Student: The target is a DUF3850 domain-containing protein from Bacillota, possibly just one domain of it. Its sequence is: MKVKTLKTKPKYFEMQLKGIKDFEVRKNDRDFQVGDILRLEEFDRDYTMRFFHVEVTCVIGDSEYCKDGYVVLGTRKRLDLDANLLR

The starting minibinder is: PSAEEEAERAERILNRAYQIAMFVIDRAPEHVEEAAKNPSIGSKKAKILAGEATYEDVLEFLEEMLEEAENPRFREMLKKAIKKLKDFAASQ

Backbone model:
């Protein structure tokens, strides 16, 4: 299982943690695939050291819908992979 | 504050401690493994991974690694982790 780490601004980090947002829009610089695990690390000038994991459920990169080199990643939270779930 | 409120506060602090400890372990696994050769550090790492660590165990884990660490980036990460943990605990 490969884990791909992404910096996430606090606003979007919180939205996805709360379930308001369940996607990522990213430059496809790491060949994102369905089934990839993303570790979303909160970053605001520096890491806050908050994080959680999501699974990529779909990848949309069609040039009709997306700027060249960018993809929309559907995501599902995988809180079972997070240390804070142990408590 | 009631006993229930104190217990809830302690749990929030402990949960944050685990999160910070796991961030460090995951981000610098080789540096942590080297530090864990020290039995005091190694035993605390084991408690963290087993979910048996206290707040004090986590704080000591980070502080003891900082005492031994030589790599500047790892040292900076440890200092930030310790500060974040102490600041969070004080804010609760």
């Amino acid at each position: 299982m490969k884990v791909k780490t992404l910096k996430t601004k606090p606003k979007y980090f919180e939205m996805q943690l709360k379930g308001i947002k369940d996607f990522e829009v990213r430059k496809n610089d790491r060949d994102f695939q369905v089934g990839d695990i993303l570790r979303l690390e909160e970053f605001d000038r520096d890491y806050t050291m908050r994080f959680f994991h999501v699974e990529v459920t779909c990848v949309i990169g069609d040039s009709e819908y997306c700027k060249d080199g960018y993809v929309v990643l559907g995501t599902r939270k995988r809180l079972d992979l997070d240390a804070n779930l142990l408590r | 504050p009631s006993a229930e409120e104190e217990a809830e506060r302690a749990e929030r602090i402990l949960n944050r401690a685990y999160q910070i400890a796991m961030f460090v372990i995951d981000r610098a696994p080789e540096h942590v493994e080297e530090a864990a050769k020290n039995p005091s550090i190694g035993s605390k790492k084991a408690k963290i991974l087993a979910g048996e660590a206290t707040y004090e165990d986590v704080l000591e884990f980070l502080e003891e690694m900082l005492e031994e660490a030589e790599n500047p980036r790892f040292r900076e990460m440890l200092k930030k982790a310790i500060k974040k943990l102490k600041d969070f605990a004080a804010s609760q």

What site does it occupy?

Tutor: It covers a target loop running from Asp46 to Arg50, the strand residues Arg39, Glu41 and Phe51, and Arg87 at the chain's end. Binder helix 1 supplies most of the contacts, with help from helix 5. All structures and binding effects here are computed rather than measured, and may be mistaken.

Student: Does F23M weaken the interaction between the binder and the target?

Tutor: Yes, it is predicted to weaken it greatly. Binder Phe23, in helix 1, rests against target Glu41, Tyr47, Met49 and Phe51. With methionine, no reliable complex emerges, perhaps because a flexible chain cannot replace a broad, flat ring. The starting design remains the incumbent, our best so far.

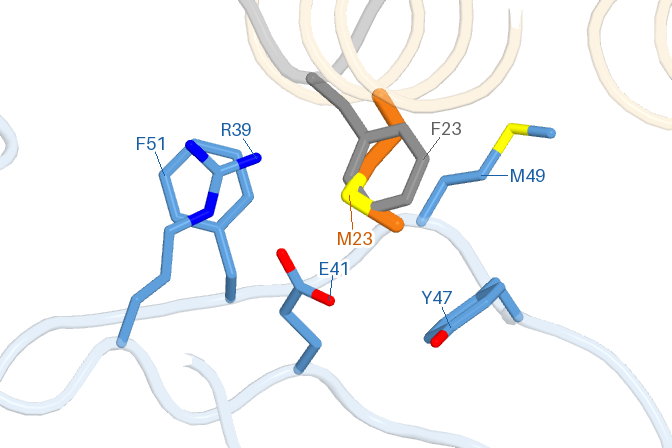
F23M is shown with the old side chain gray, the new one orange, and target residues including Tyr47, Met49 and Phe51 blue. The close-ups each come from a single predicted structure, whose polar contacts are dashed; the description keeps to bonds found in a majority of the models.

Student: Does N15D/F23V make this a weaker binder?

Tutor: Yes, far weaker in the prediction, with no dependable placement. Binder Asn15 only grazes target Arg87, so I suspect the loss of the Phe23 ring, though this variant cannot separate the edits.

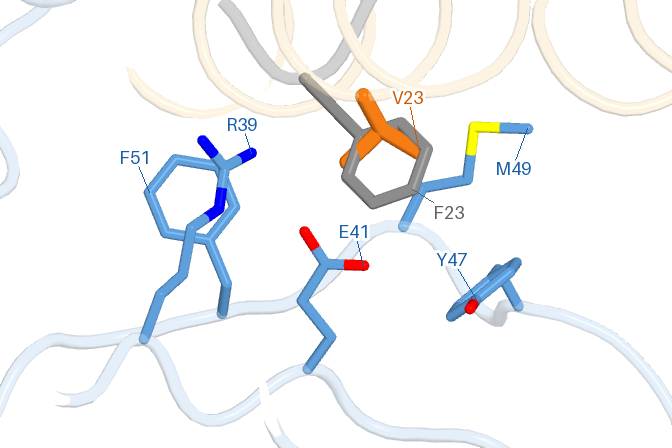
F23V is shown with target Glu41, Tyr47, Met49 and Phe51.

Student: What's the binding outcome of F23P/A81K?

Tutor: A large predicted reduction, and the docking becomes uncertain. Proline removes the ring and tends to break helices, while lysine may crowd the spot where binder Ala81, in helix 5, meets target Met49. Either could be responsible.

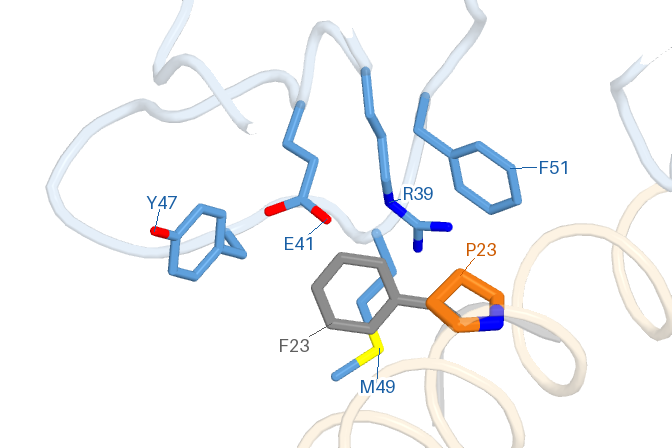
F23P is laid onto the earlier design's pose, beside target Tyr47, Met49 and Phe51.

Student: Does Q19V/K84Q weaken the interaction?

Tutor: Yes, the modelled interaction weakens sharply. In the incumbent, binder Gln19 lies against target Arg50 and Phe51, and binder Lys84 against target Thr48 and Met49. The shorter replacements may not reach as well, but the variant gives no trustworthy arrangement to inspect.

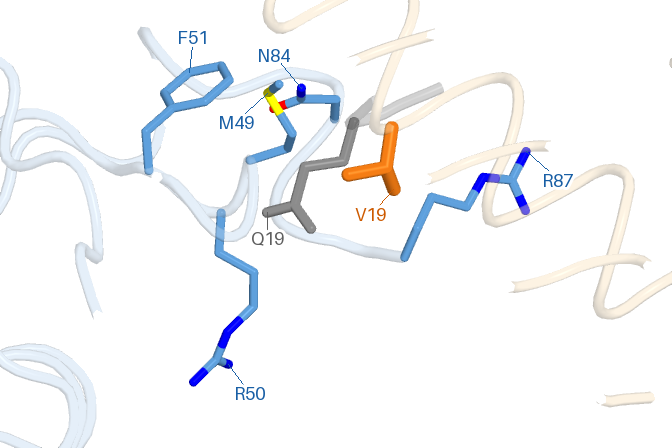
Q19V is shown with target Met49, Arg50 and Phe51.

Student: Does N15S/R16K make it a weaker binder?

Tutor: Yes, it is expected to be much weaker, and its position on the target is unresolved. Binder Arg16, in helix 1, hydrogen-bonds to the backbone of target Thr48 and Met49. Lysine keeps the charge but lacks arginine's branched array of donors. That is a plausible cause, although N15S may contribute.

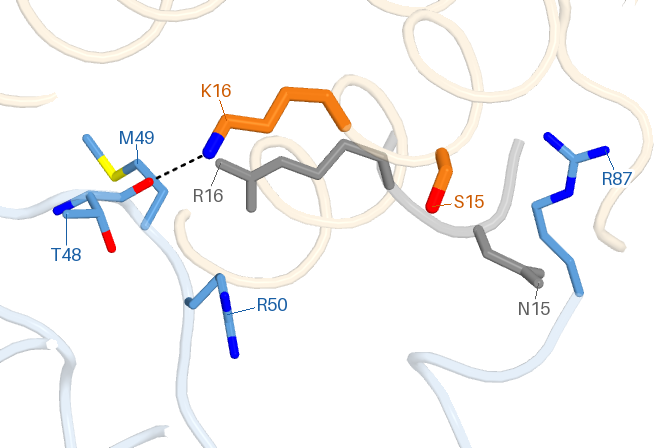
N15S/R16K is shown with target Thr48, Met49, Arg50 and Arg87.

Student: What's the outcome of M22N/R27H?

Tutor: A predicted improvement, so this variant becomes the incumbent. Binder Arg27 forms a salt bridge with target Glu41 and both hydrogen-bonds to and leans on target Tyr47. His27 still leans on that tyrosine and hydrogen-bonds to the glutamate, which binder Phe23 stops touching. Also in helix 1, Met22 brushes target Arg39 and Phe51, whereas Asn22 brushes target Phe51 and Leu85. Compact polar groups may fit this partly charged patch better, but neither edit can take sole credit.

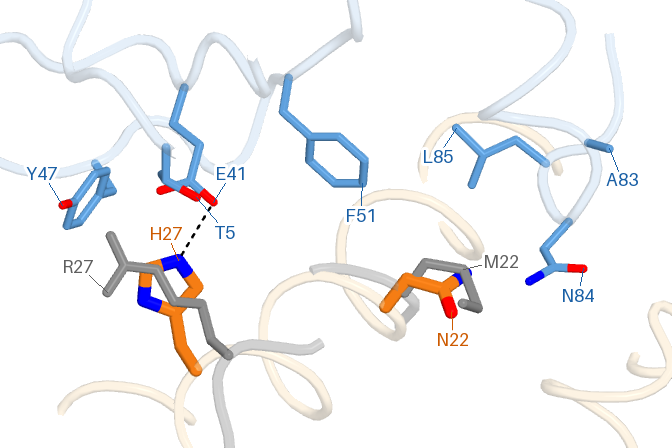
M22N/R27H is shown with target Glu41, Tyr47, Phe51 and Leu85.

Student: Does F23V alone weaken the new incumbent's interaction?

Tutor: Yes, severely, according to the prediction, which finds no convincing bound arrangement. This time the edit is isolated. Valine is probably too small to span target Tyr47, Met49 and Phe51 as the ring does.

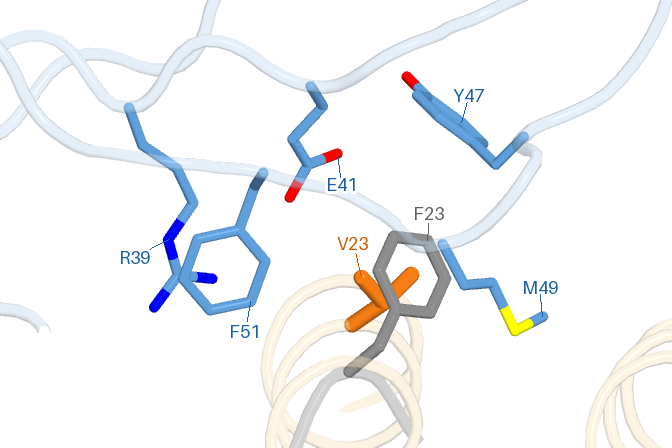
F23V is shown beside target Tyr47, Met49 and Phe51.

Student: Does A35L make it a weaker binder?

Tutor: No, predicted binding is about unchanged, and the incumbent stays. Neither alanine nor leucine at this helix 2 position keeps any contact with the target.

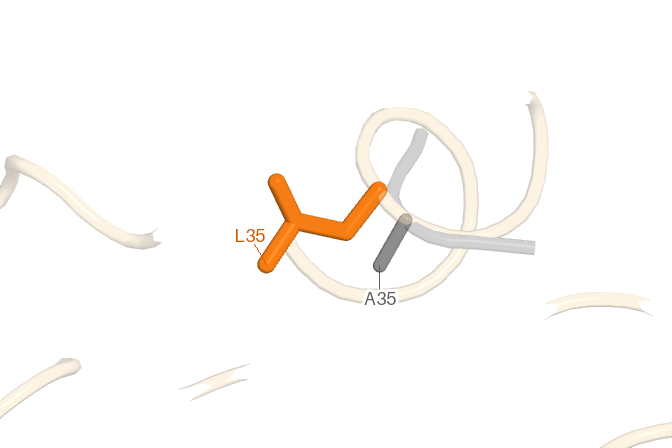
A35L is shown with no target residue close enough to draw.

Student: What's the binding outcome of Y18V/E30K?

Tutor: A computed improvement, and both edits carry forward. In the incumbent, binder Tyr18 in helix 1 only skims target Asn84 and Leu85. Val18 settles against that asparagine, and binder Phe23 regains its contact with target Glu41. Position 30, in helix 2, has no lasting target contact with either side chain. Closer packing might explain the gain, but so might the charge reversal.

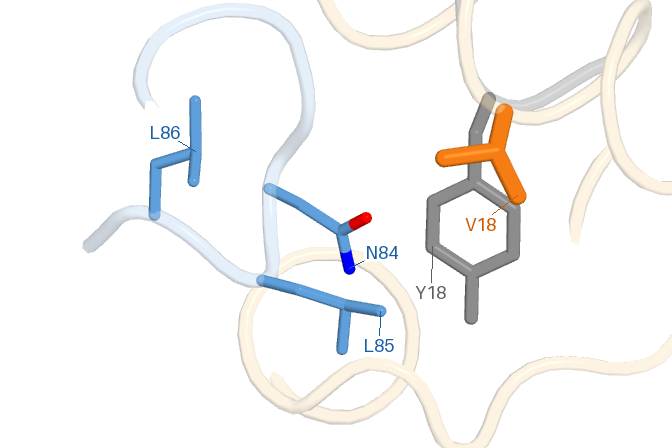
Y18V is shown with target Asn84, Leu85 and Leu86.

Student: Does D26N weaken the interaction?

Tutor: No, the modelled interaction tightens, making this the incumbent. Binder Asp26, in helix 1, has a salt bridge to target Arg39, and Asn26 gives that up while still lying against the arginine. Binder Asn22 now sits against target Phe51, while binder Val18 leaves target Asn84. Exposed salt bridges often contribute little, and the neutral amide may let the helix seat better.

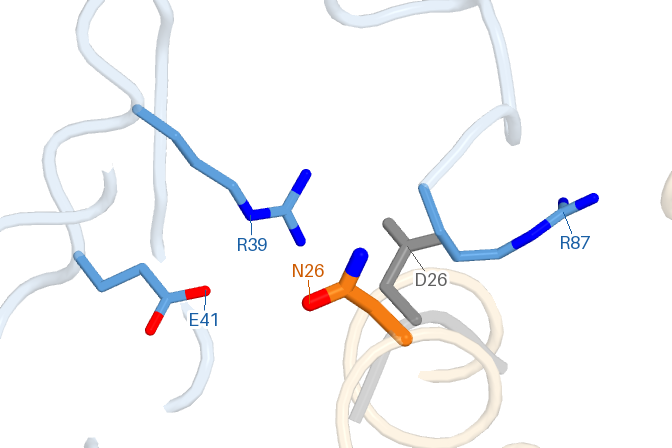
D26N is shown with target Arg39, Glu41 and Arg87.

Student: Does N22W/F23Y make it a weaker binder?

Tutor: Yes, far weaker by prediction. The incumbent's Asn22 hydrogen-bonds to target Arg39, a bond that Trp22 loses while touching target Phe51 and Ala83. Binder Tyr23 keeps target Met49 and Phe51 but loses Glu41 and Tyr47, and binder His27 also stops resting on Tyr47. Extra bulk from either edit may displace the helix.

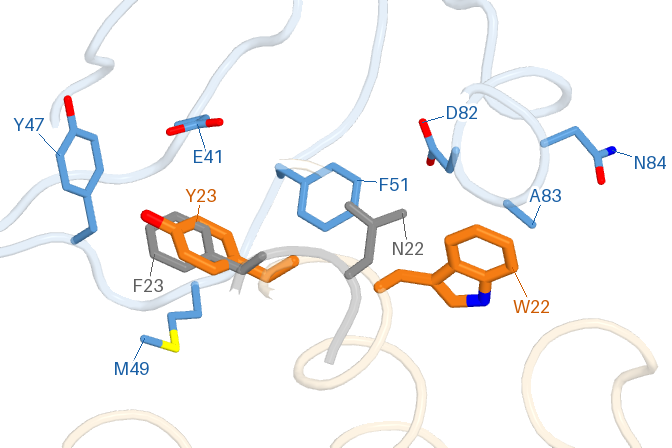
N22W/F23Y is shown with target Glu41, Tyr47, Met49, Phe51 and Ala83.

Student: What's the outcome of A50S?

Tutor: A reduction in predicted binding. Binder position 50, in helix 3, does not engage the target before or after, so the contacts offer no explanation.

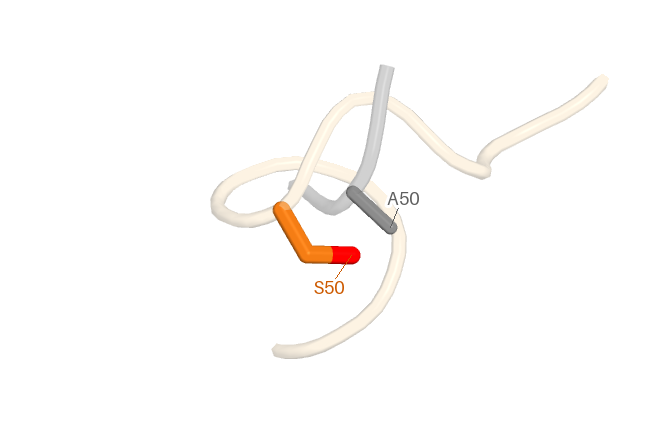
A50S is shown with no target residue near enough to draw.

Student: Does N26Q/K80Y weaken the interaction?

Tutor: Yes, it is expected to weaken it greatly. Binder Gln26 stays against target Arg39 and adds a hydrogen bond to it. In helix 5, Tyr80 trades Lys80's salt bridge with target Asp46 for a hydrogen bond to the backbone of target Tyr47 and contact with target Met49, which binder Lys84 loses. The new contacts apparently don't repay the losses, though either edit could be at fault.

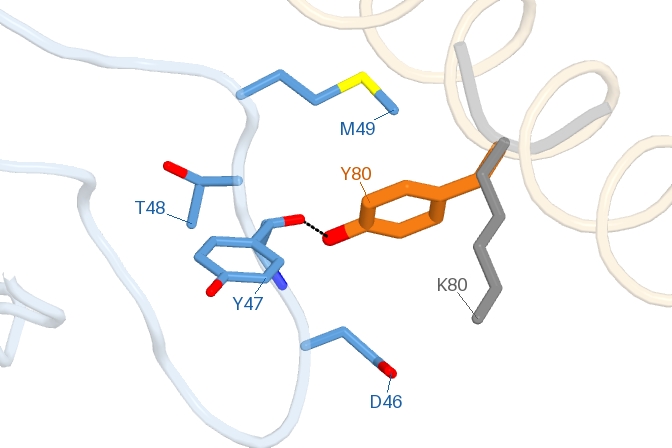
K80Y is shown with target Asp46, Tyr47, Thr48 and Met49.

Student: Does A35L make the present incumbent a weaker binder?

Tutor: Yes, it is computed to be weaker. Binder position 35 still has no stable target contact, but binder Gln19 loses a hydrogen bond to the backbone of target Phe51. The effect may be indirect, and since the same edit is neutral in the earlier incumbent, it seems to depend on the surrounding sequence.

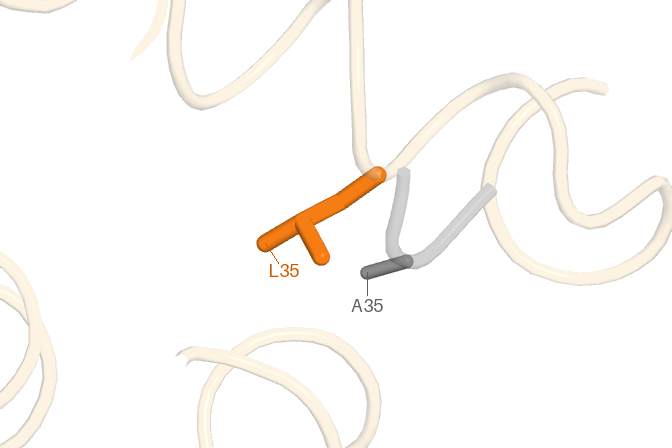
A35L is shown with no target residue within drawing range.

Student: What's the binding outcome of N22L/L49E?

Tutor: A predicted reduction. Binder Leu22 touches target Phe51 and Leu85, but its side chain cannot hydrogen-bond to target Arg39. In helix 3, Leu49 grazes target Arg87, and Glu49 makes no persistent contact despite its complementary charge. The missing hydrogen bond may matter, but the edits aren't separated.

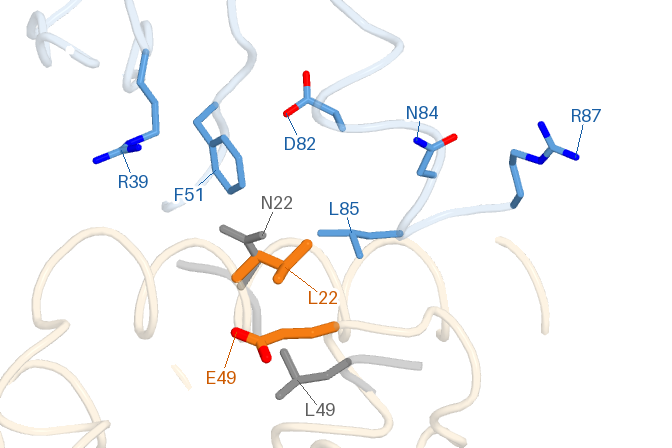
N22L/L49E is shown with target Arg39, Phe51, Leu85 and Arg87.

Student: Does R16V weaken the interaction?

Tutor: Yes, drastically in the prediction, leaving no credible complex. Valine's side chain cannot donate hydrogen bonds to the backbone of target Thr48 and Met49. Together with the lysine variant, this suggests that arginine's reach and bonding geometry matter here.

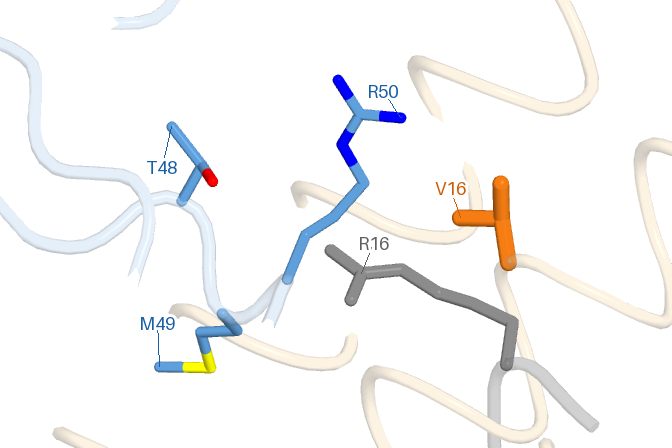
R16V is shown with target Thr48, Met49 and Arg50.

Student: Which design comes out best overall?

Tutor: The incumbent carrying Y18V/M22N/D26N/R27H/E30K. It is predicted to be far better than the start, with a confidently modelled interface. Its sequence is: PSAEEEAERAERILNRAVQIANFVINHAPKHVEEAAKNPSIGSKKAKILAGEATYEDVLEFLEEMLEEAENPRFREMLKKAIKKLKDFAASQ

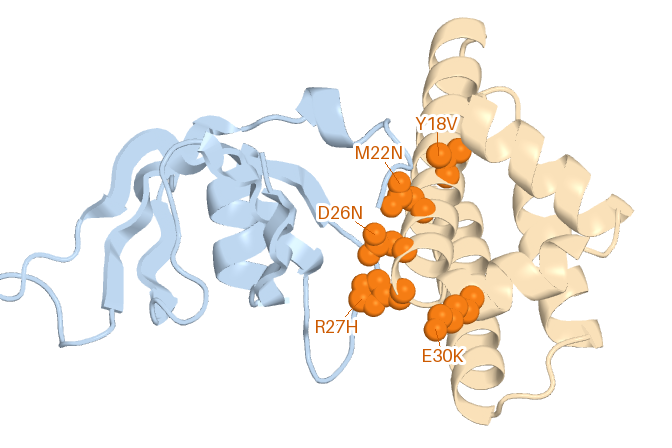
The whole final complex is shown with the target pale blue, the binder pale orange, and side chains that differ from the start as orange spheres.

Student: So what does this target want from a binder?

Tutor: The predictions favor a helix with two anchors: Phe23 against target Glu41, Tyr47, Met49 and Phe51, and Arg16 bonding to the target loop's backbone. Between them, binder Gln19 bonds to the backbone of target Phe51, and binder Ile20 covers target Met49.

They also favor compact polar side chains nearby, with binder Asn22 and Asn26 beside target Arg39, and binder His27 beside target Glu41 and Tyr47. In helix 5, the favored design keeps Lys80 paired with target Asp46, a small Ala81 against target Met49, and Lys84 along target Thr48 and Met49.

They argue against replacing either anchor and, less firmly because those edits come in pairs, against large hydrophobic residues at binder positions 22 and 80. Nor do they reward every charge pair, since neutral asparagine beats aspartate at binder position 26. Even away from the interface, they favor leaving binder Ala35 and Ala50 alone.